The target is an ArsR family transcriptional regulator from Actinomycetes, possibly a single domain of the full protein.

Target sequence: MSGSIDARDVLALFARTRPLFTALGDERRQEIVVHLLESAAPRSVGDIAAHLELSQPATSHHLKILRDAGLLTVRRKGTLRLYDLNAAAYPDLLTPMGDLITLIISCASDLGEQPNDR

Starting binder, a 91-residue miniprotein: SSAEADRLLAQIARRLSQNAPVLKLLGVMPDLDVKVEEALDDETGEEVDRATFVQRVIDPKTGKAQIQRIVIDFDKSGKPAKRTVTLTPEN

The two are predicted to dock like this:
């Protein structure tokens, strides 16, 4: 690697962010996140399933993956289980993604000064 | 190793590009667009993966908004081979 980027930092940031890329890398899970953003309110499994036109078991499976990745919270209100974005955690949870963006944008910043530039 | 890290950079750019819409909505990339496409180097004709990052930045001297475009070409091995930065006023 030419330039100042430390290979161990790249590997570490990728390892930290892979679970988030995996959780968000499914079209249905992206739709769940978008739905919750647009709703600006907690939603039940039934509400989410109806919106996405999926069965409740399939919806619950996706919700578990998103929750295990830290993207969603769940709480009980009476007999209902309500899912919402884990927004308070997002600065810490998503900072490694921002670090990856900064790293990629800065990569090869010295290419214009290298003698071997073609 | 450095060679291992080089091969990951192009992959990371592609993952960012594929997830960009949801990442922007989650506040990770509020003023950044990213696209990766296959292209040919204008000077050598070699195949490259071209990652384009476009973001709105504030000129610290004038306080006016500018559009920063950063283009990084990755060679077939995934190594960054060329980097171009342009700034244009946001009118």
């Amino acid at each position: 690697m030419s330039g100042s980027i430390d290979a161990r930092d790249v590997l570490a940031l990728f390892a930290r962010t892979r679970p988030l890329f995996t959780a968000l890398g499914d079209e249905r899970r992206q739709e769940i996140v978008v739905h919750l953003l647009e709703s600006a309110a907690p939603r039940s499994v039934g509400d989410i399933a109806a919106h996405l036109e999926l069965s409740q078991p399939a919806t619950s499976h996706h919700l578990k993956i998103l929750r295990d990745a830290g993207l969603l919270t769940v709480r009980r209100k009476g007999t209902l289980r309500l899912y919402d974005l884990n927004a308070a955690a997002y600065p810490d949870l998503l900072t490694p993604m921002g670090d990856l963006i900064t790293l990629i944008i800065s990569c090869a910043s010295d290419l214009g000064e290298q003698p071997n530039d073609r | 190793s450095s060679a291992e890290a080089d091969r990951l950079l192009a992959q990371i750019a592609r993952r960012l590009s594929q997830n960009a819409p949801v990442l922007k909505l989650l506040g990770v990339m509020p003023d950044l667009d990213v696209k990766v496409e296959e292209a040919l180097d204008d000077e050598t004709g070699e195949e490259v993966d071209r990652a384009t990052f476009v973001q709105r930045v504030i000129d610290p001297k004038t306080g006016k908004a500018q559009i920063q475009r950063i283009v990084i070409d990755f060679d077939k091995s995934g190594k960054p081979a060329k980097r171009t930065v342009t700034l244009t006023p946001e009118n």

The site is largely helical and hydrophobic. The binder's first helix lies across target Val10, Phe14, Phe21 and Ile104, while its loops and strands cover the stretch from target Leu94 to Ser109. All structures and outcomes here come from computational prediction, and none has been checked by experiment. Each candidate edits the incumbent, the best binder so far, and is carried forward only if it outranks it.

## Candidate 1: A13V

Binder Ala13, in the first helix, just grazes target Ile104. With valine the design ranks worse. The model cannot place this variant reliably, so contacts offer no explanation, though a β-branched residue may suit the helix less well.

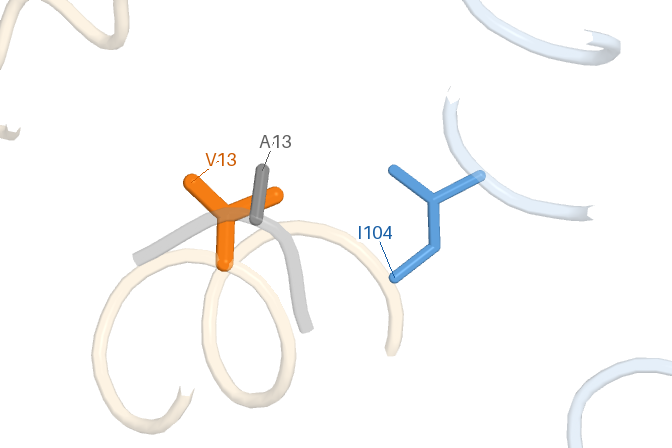
A13V beside target Ile104, with the old side chain in gray, the new one in orange and target residues in blue. Here and below, any dashes link polar atoms that lie close in one sampled model; some don't hold up in repeat predictions, and the text doesn't count them.

## Candidate 2: Q18F

Gln18, farther along the binder helix, brushes target Gln30. Predicted affinity decreases. The phenylalanine lies against target Gly25, Asp26, Glu27 and Gln30, and its backbone hydrogen-bonds to Gln30. However, the binder shifts and its Ile72 leaves target Ile105 and Cys107, suggesting a poor trade of hydrophobic packing for a polar patch.

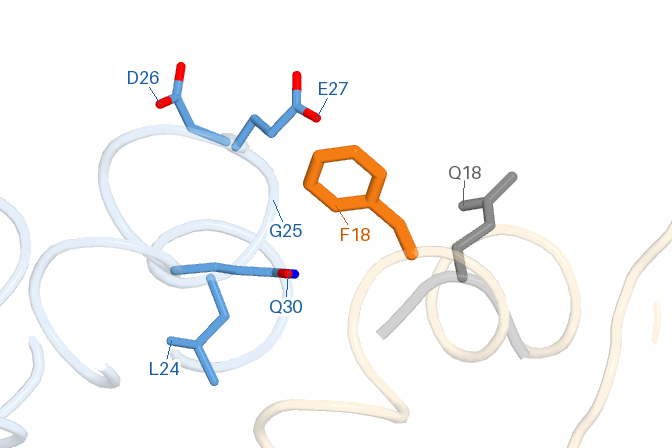
Q18F with target Leu24, Gly25, Asp26, Glu27 and Gln30.

## Candidate 3: L9Y+N19Q

In the binder helix, Leu9 rests on target Val10, Ile104 and Cys107, while Asn19 only skims Phe21, Leu24, Gly25 and Gln30. The pair ranks far better and becomes the incumbent.

Tyr9 meets the same partners with a larger, aromatic surface. Gln19, one methylene longer than asparagine, hydrogen-bonds to the backbone of target Phe21 and presses against Phe21 and Leu24. Fuller packing and longer reach may both help, but this candidate cannot separate them.

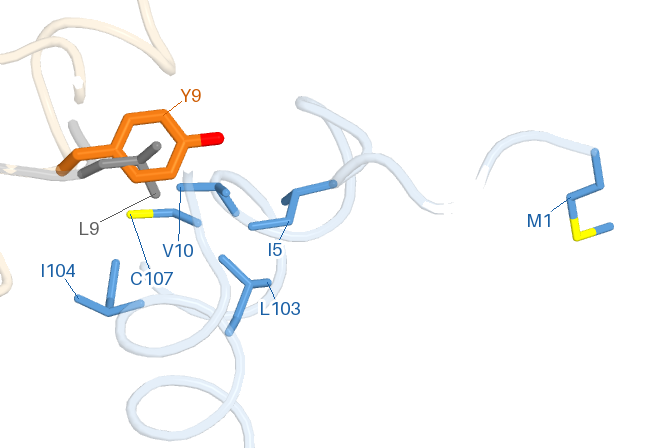
L9Y among target residues including Val10, Leu103, Ile104 and Cys107.

## Candidate 4: A81P

Ala81, on the binder's fourth strand, makes marginal contact with target Leu111. By the model, the proline variant is far less likely to bind. Pro81 has no lasting partner, and binder Phe53 loses target Ile105 as other contacts rearrange. Proline lacks a backbone NH and may distort the strand.

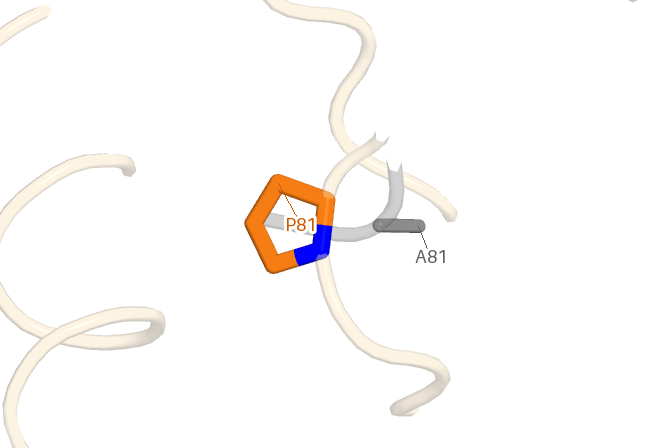
A81P, with the old binder laid onto the new pose and no target residue near enough to draw.

## Candidate 5: L16E

Binder Leu16 reaches from the helix to target Phe21 and Ile101. Glutamate ranks far worse. No trustworthy arrangement of the complex emerges, plausibly because burying a carboxylate between nonpolar side chains is costly.

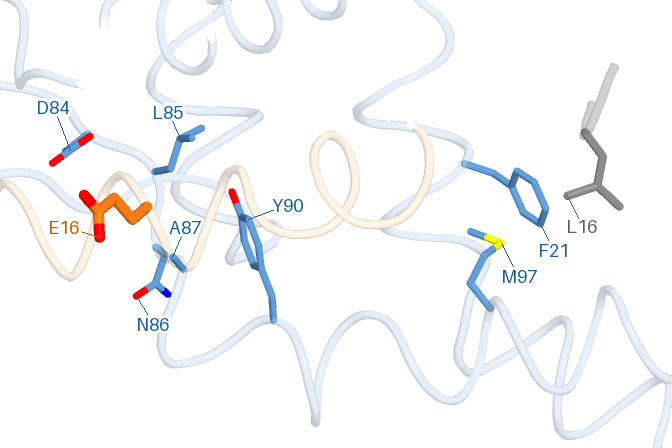
L16E laid onto the earlier design's pose, near target residues including Phe21, Tyr90 and Met97.

## Candidate 6: Y9M

The incumbent's Tyr9 spans target Val10, Ile104 and Cys107. Methionine decreases predicted affinity. It keeps Ile104 and Cys107 but misses Val10, and binder Ile70 and Ile72 lose target Ile105. The broad ring seems to bridge this surface better than a slender, flexible chain.

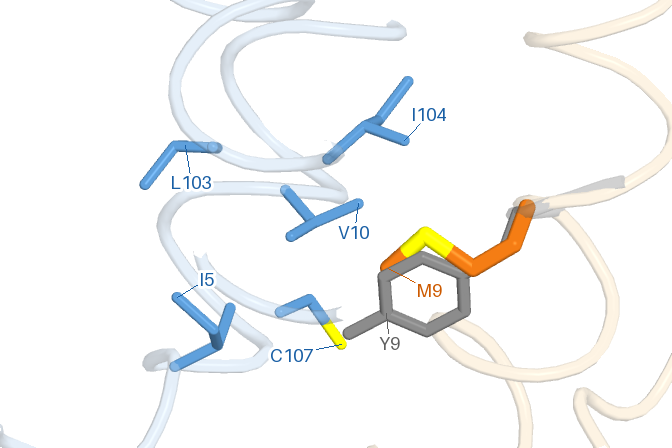
Y9M with target Ile5, Val10, Leu103, Ile104 and Cys107.

## Candidate 7: K82T

Binder Lys82, on the fourth strand, scarcely reaches target Leu111. This candidate ranks far worse. Thr82 makes no consistent target contact, and binder Phe53 parts from target Ile104. These small changes do not readily explain so large a drop.

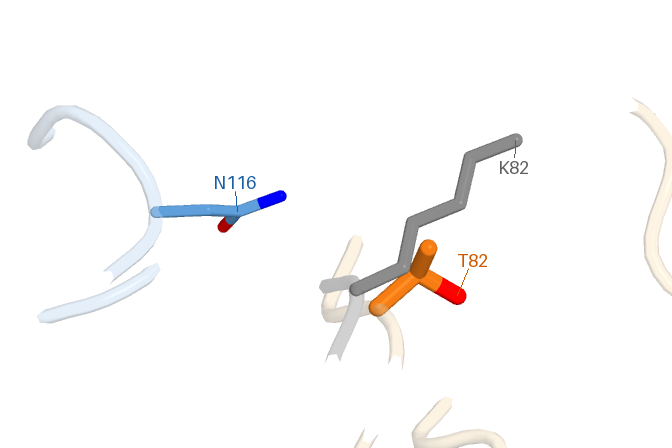
K82T near target Asn116, with the old binder laid onto the new pose.

## Candidate 8: R15L

Arg15 of the binder helix lies against target Phe14 and Phe21. Predicted affinity increases, and Leu15 joins the incumbent. Leucine touches the same rings, so the gain probably comes from chemistry: it covers them without bringing a charge into a hydrophobic patch.

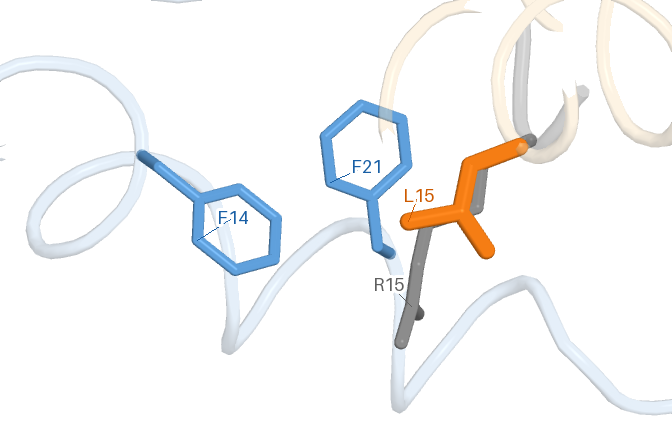
R15L with target Phe14 and Phe21.

## Candidate 9: L8R+Y9L

On the binder helix, Leu8 contacts target Leu11 and Phe14, and Tyr9 contacts Val10, Leu103, Ile104 and Cys107. Together, the edits make binding far less likely, by the model.

Arg8 retains its partners but sits near the like charge of target Arg18. Leu9 holds only Ile104 and Cys107. Repulsion and reduced coverage are both plausible causes, and their shares are unknown.

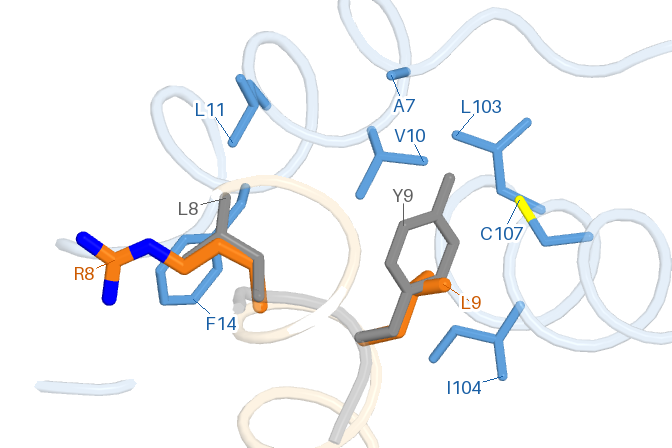
L8R+Y9L with target residues including Val10, Leu11, Phe14, Ile104 and Cys107.

## Candidate 10: R83Y

From the fourth strand, binder Arg83 hydrogen-bonds to the backbone of target Ile105 and leans on Ala108 and Ser109. Tyrosine ranks worse. It keeps that packing and adds target Leu111 and Gly112, but the hydrogen bond disappears. That bond may be worth more than the extra surface.

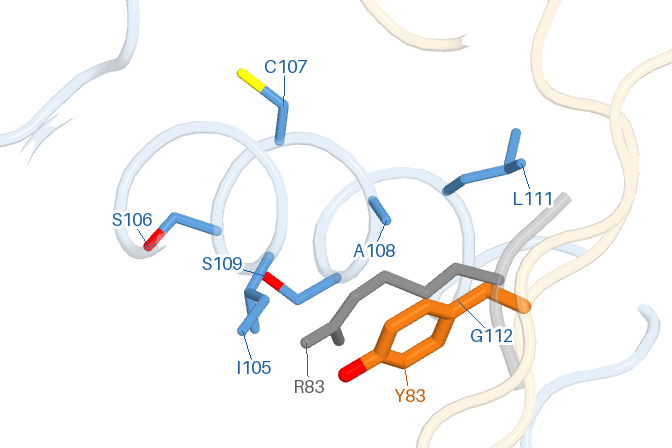
R83Y with target residues including Ile105, Ala108, Ser109, Leu111 and Gly112.

## Candidate 11: A20L

Ala20, in the binder helix, has no regular partner on the target. The leucine variant ranks better and takes over as incumbent. Leu20 only brushes target Ile101, too little to account clearly for the gain. It may extend the hydrophobic edge of the interface or support the binder's own packing.

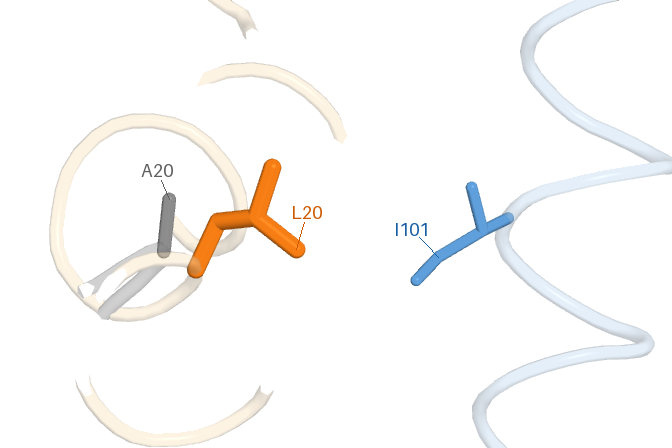
A20L beside target Ile101.

## Candidate 12: A5Q

Near the start of the helix, binder Ala5 sits against target Ala7 and Leu11. The model finds this candidate less likely to bind. Gln5 keeps only Ala7, and binder Glu4 also loses target Leu11. A small side chain probably lets the helices approach more closely.

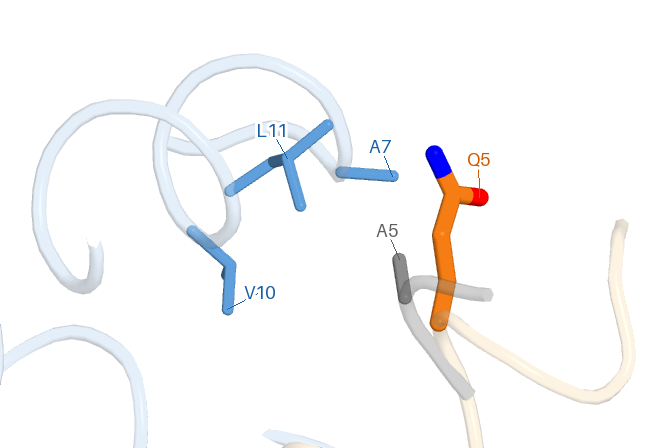
A5Q with target Ala7, Val10 and Leu11.

## Candidate 13: L15P+F53W

Binder Leu15 covers target Phe14 and Phe21, while Phe53, on the binder's second strand, meets target Ile104 and Ile105. Predicted affinity decreases sharply.

Pro15 retains just a glancing contact with Phe21, Trp53 keeps the isoleucines, and the binder changes position. A proline disrupting the middle of the helix is the natural suspect, but the bulkier tryptophan is not tested alone.

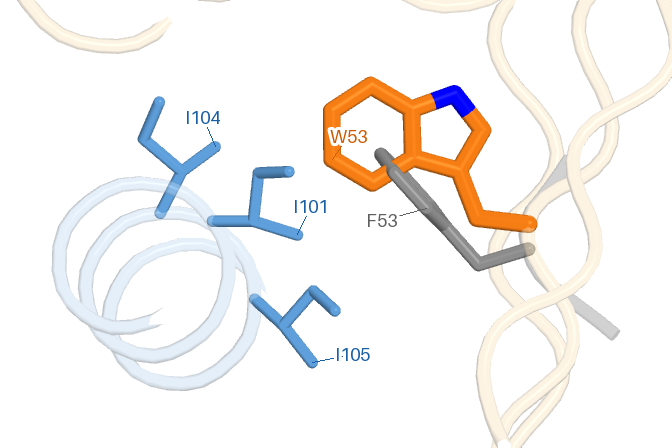
F53W with target Ile101, Ile104 and Ile105.

## Candidate 14: I12L+M29E

Binder Ile12 extends from the helix to target Phe14, Leu100 and Ile104, and Met29, in the following binder loop, touches target Ile101. The combination ranks far worse.

Leu12 has the same neighbors as before, whereas Glu29 loses steady contact with the target. Replacing a nonpolar partner of Ile101 with a charge may be the problem, although the altered shape at position 12 could also matter.

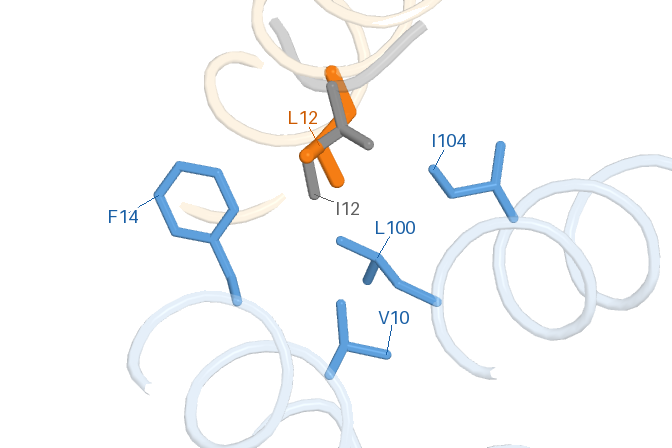
I12L with target Val10, Phe14, Leu100 and Ile104.

## Candidate 15: V28M

Val28, in the same binder loop, nestles against target Leu94 and Met97. A large decrease in predicted affinity follows the edit. Met28 contacts target Tyr90 and Leu94 instead, while binder Leu23 loses target Met97 and binder Leu25 loses target Leu37. The longer chain appears to unsettle packing that accommodates a compact valine.

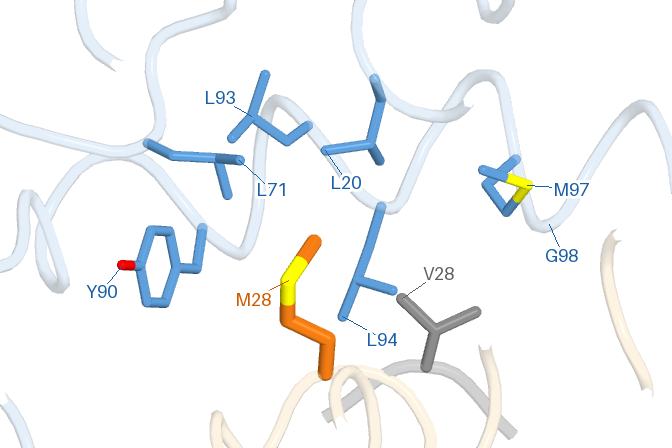
V28M among target residues including Tyr90, Leu94 and Met97.

## Candidate 16: I70Y

In the incumbent, Ile70 on the third strand lightly touches target Ile105. With tyrosine, the design is far less likely to bind, by the model. Tyr70 engages Ile105 more fully, while distant binder Ala5 loses target Leu11. The contacts leave the size of the penalty unexplained.

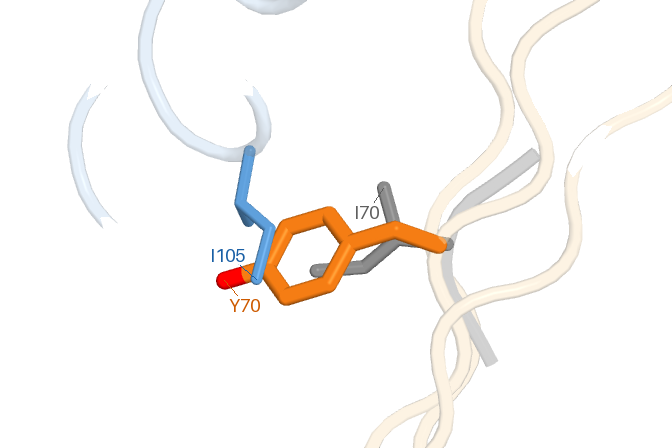
I70Y beside target Ile105.

## Candidate 17: I72V

Also on the third strand, binder Ile72 contacts target Ile105 and Cys107. Valine ranks far worse. Shorter by one carbon, it has no persistent target contact, which suggests that this position needs isoleucine's reach.

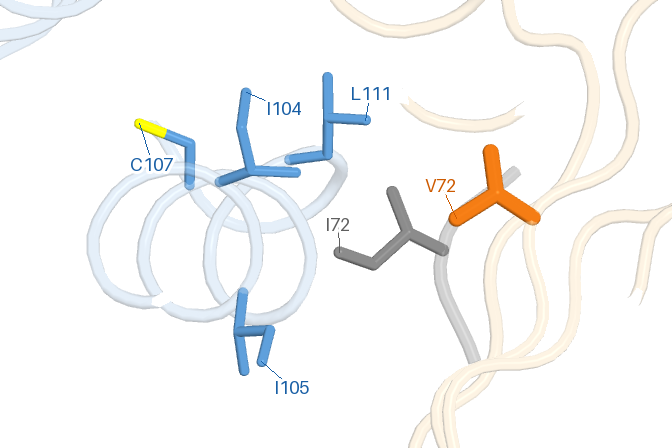
I72V with target Ile104, Ile105, Cys107 and Leu111.

## The resulting design

The overall best is candidate 11, which carries L9Y+R15L+N19Q+A20L. It ranks far better than the starting binder, and its interface is predicted with confidence.

Final sequence: SSAEADRLYAQIARLLSQQLPVLKLLGVMPDLDVKVEEALDDETGEEVDRATFVQRVIDPKTGKAQIQRIVIDFDKSGKPAKRTVTLTPEN

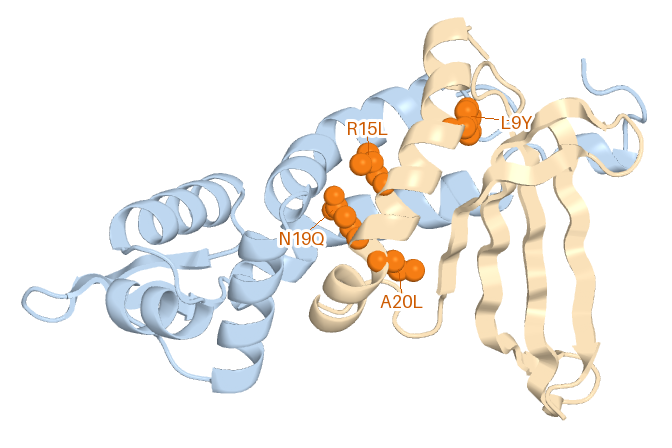
The final complex, with the target in pale blue, the binder in pale orange and side chains that differ from the start as orange spheres.

## What this target wants

The predictions favor a binder helix with a continuous nonpolar face. That means an aromatic Tyr9 bridging target Val10, Ile104 and Cys107, with aliphatic Ile12, Leu15 and Leu16 over the patch around target Phe14 and Phe21. They also favor a small residue at binder position 5 and leucine over alanine at 20. Binder Gln19 supplies a hydrogen bond to the target backbone, though it is never tested alone.

Beyond the helix, the predictions favor a compact Val28 against target Leu94 and Met97, a full-length Ile72 against target Ile105 and Cys107, and Arg83 bonded to the backbone of target Ile105. Binder Met29 and Phe53 complete the hydrophobic cover.

They disfavor charge on the nonpolar face, most clearly at binder position 16, and both proline-containing candidates rank far worse. Added aromatic bulk at 18, 70 or 83 makes new local contact yet lowers predicted affinity. Even lightly engaged binder residues such as Ala13, Ala81 and Lys82 should not be assumed free to change.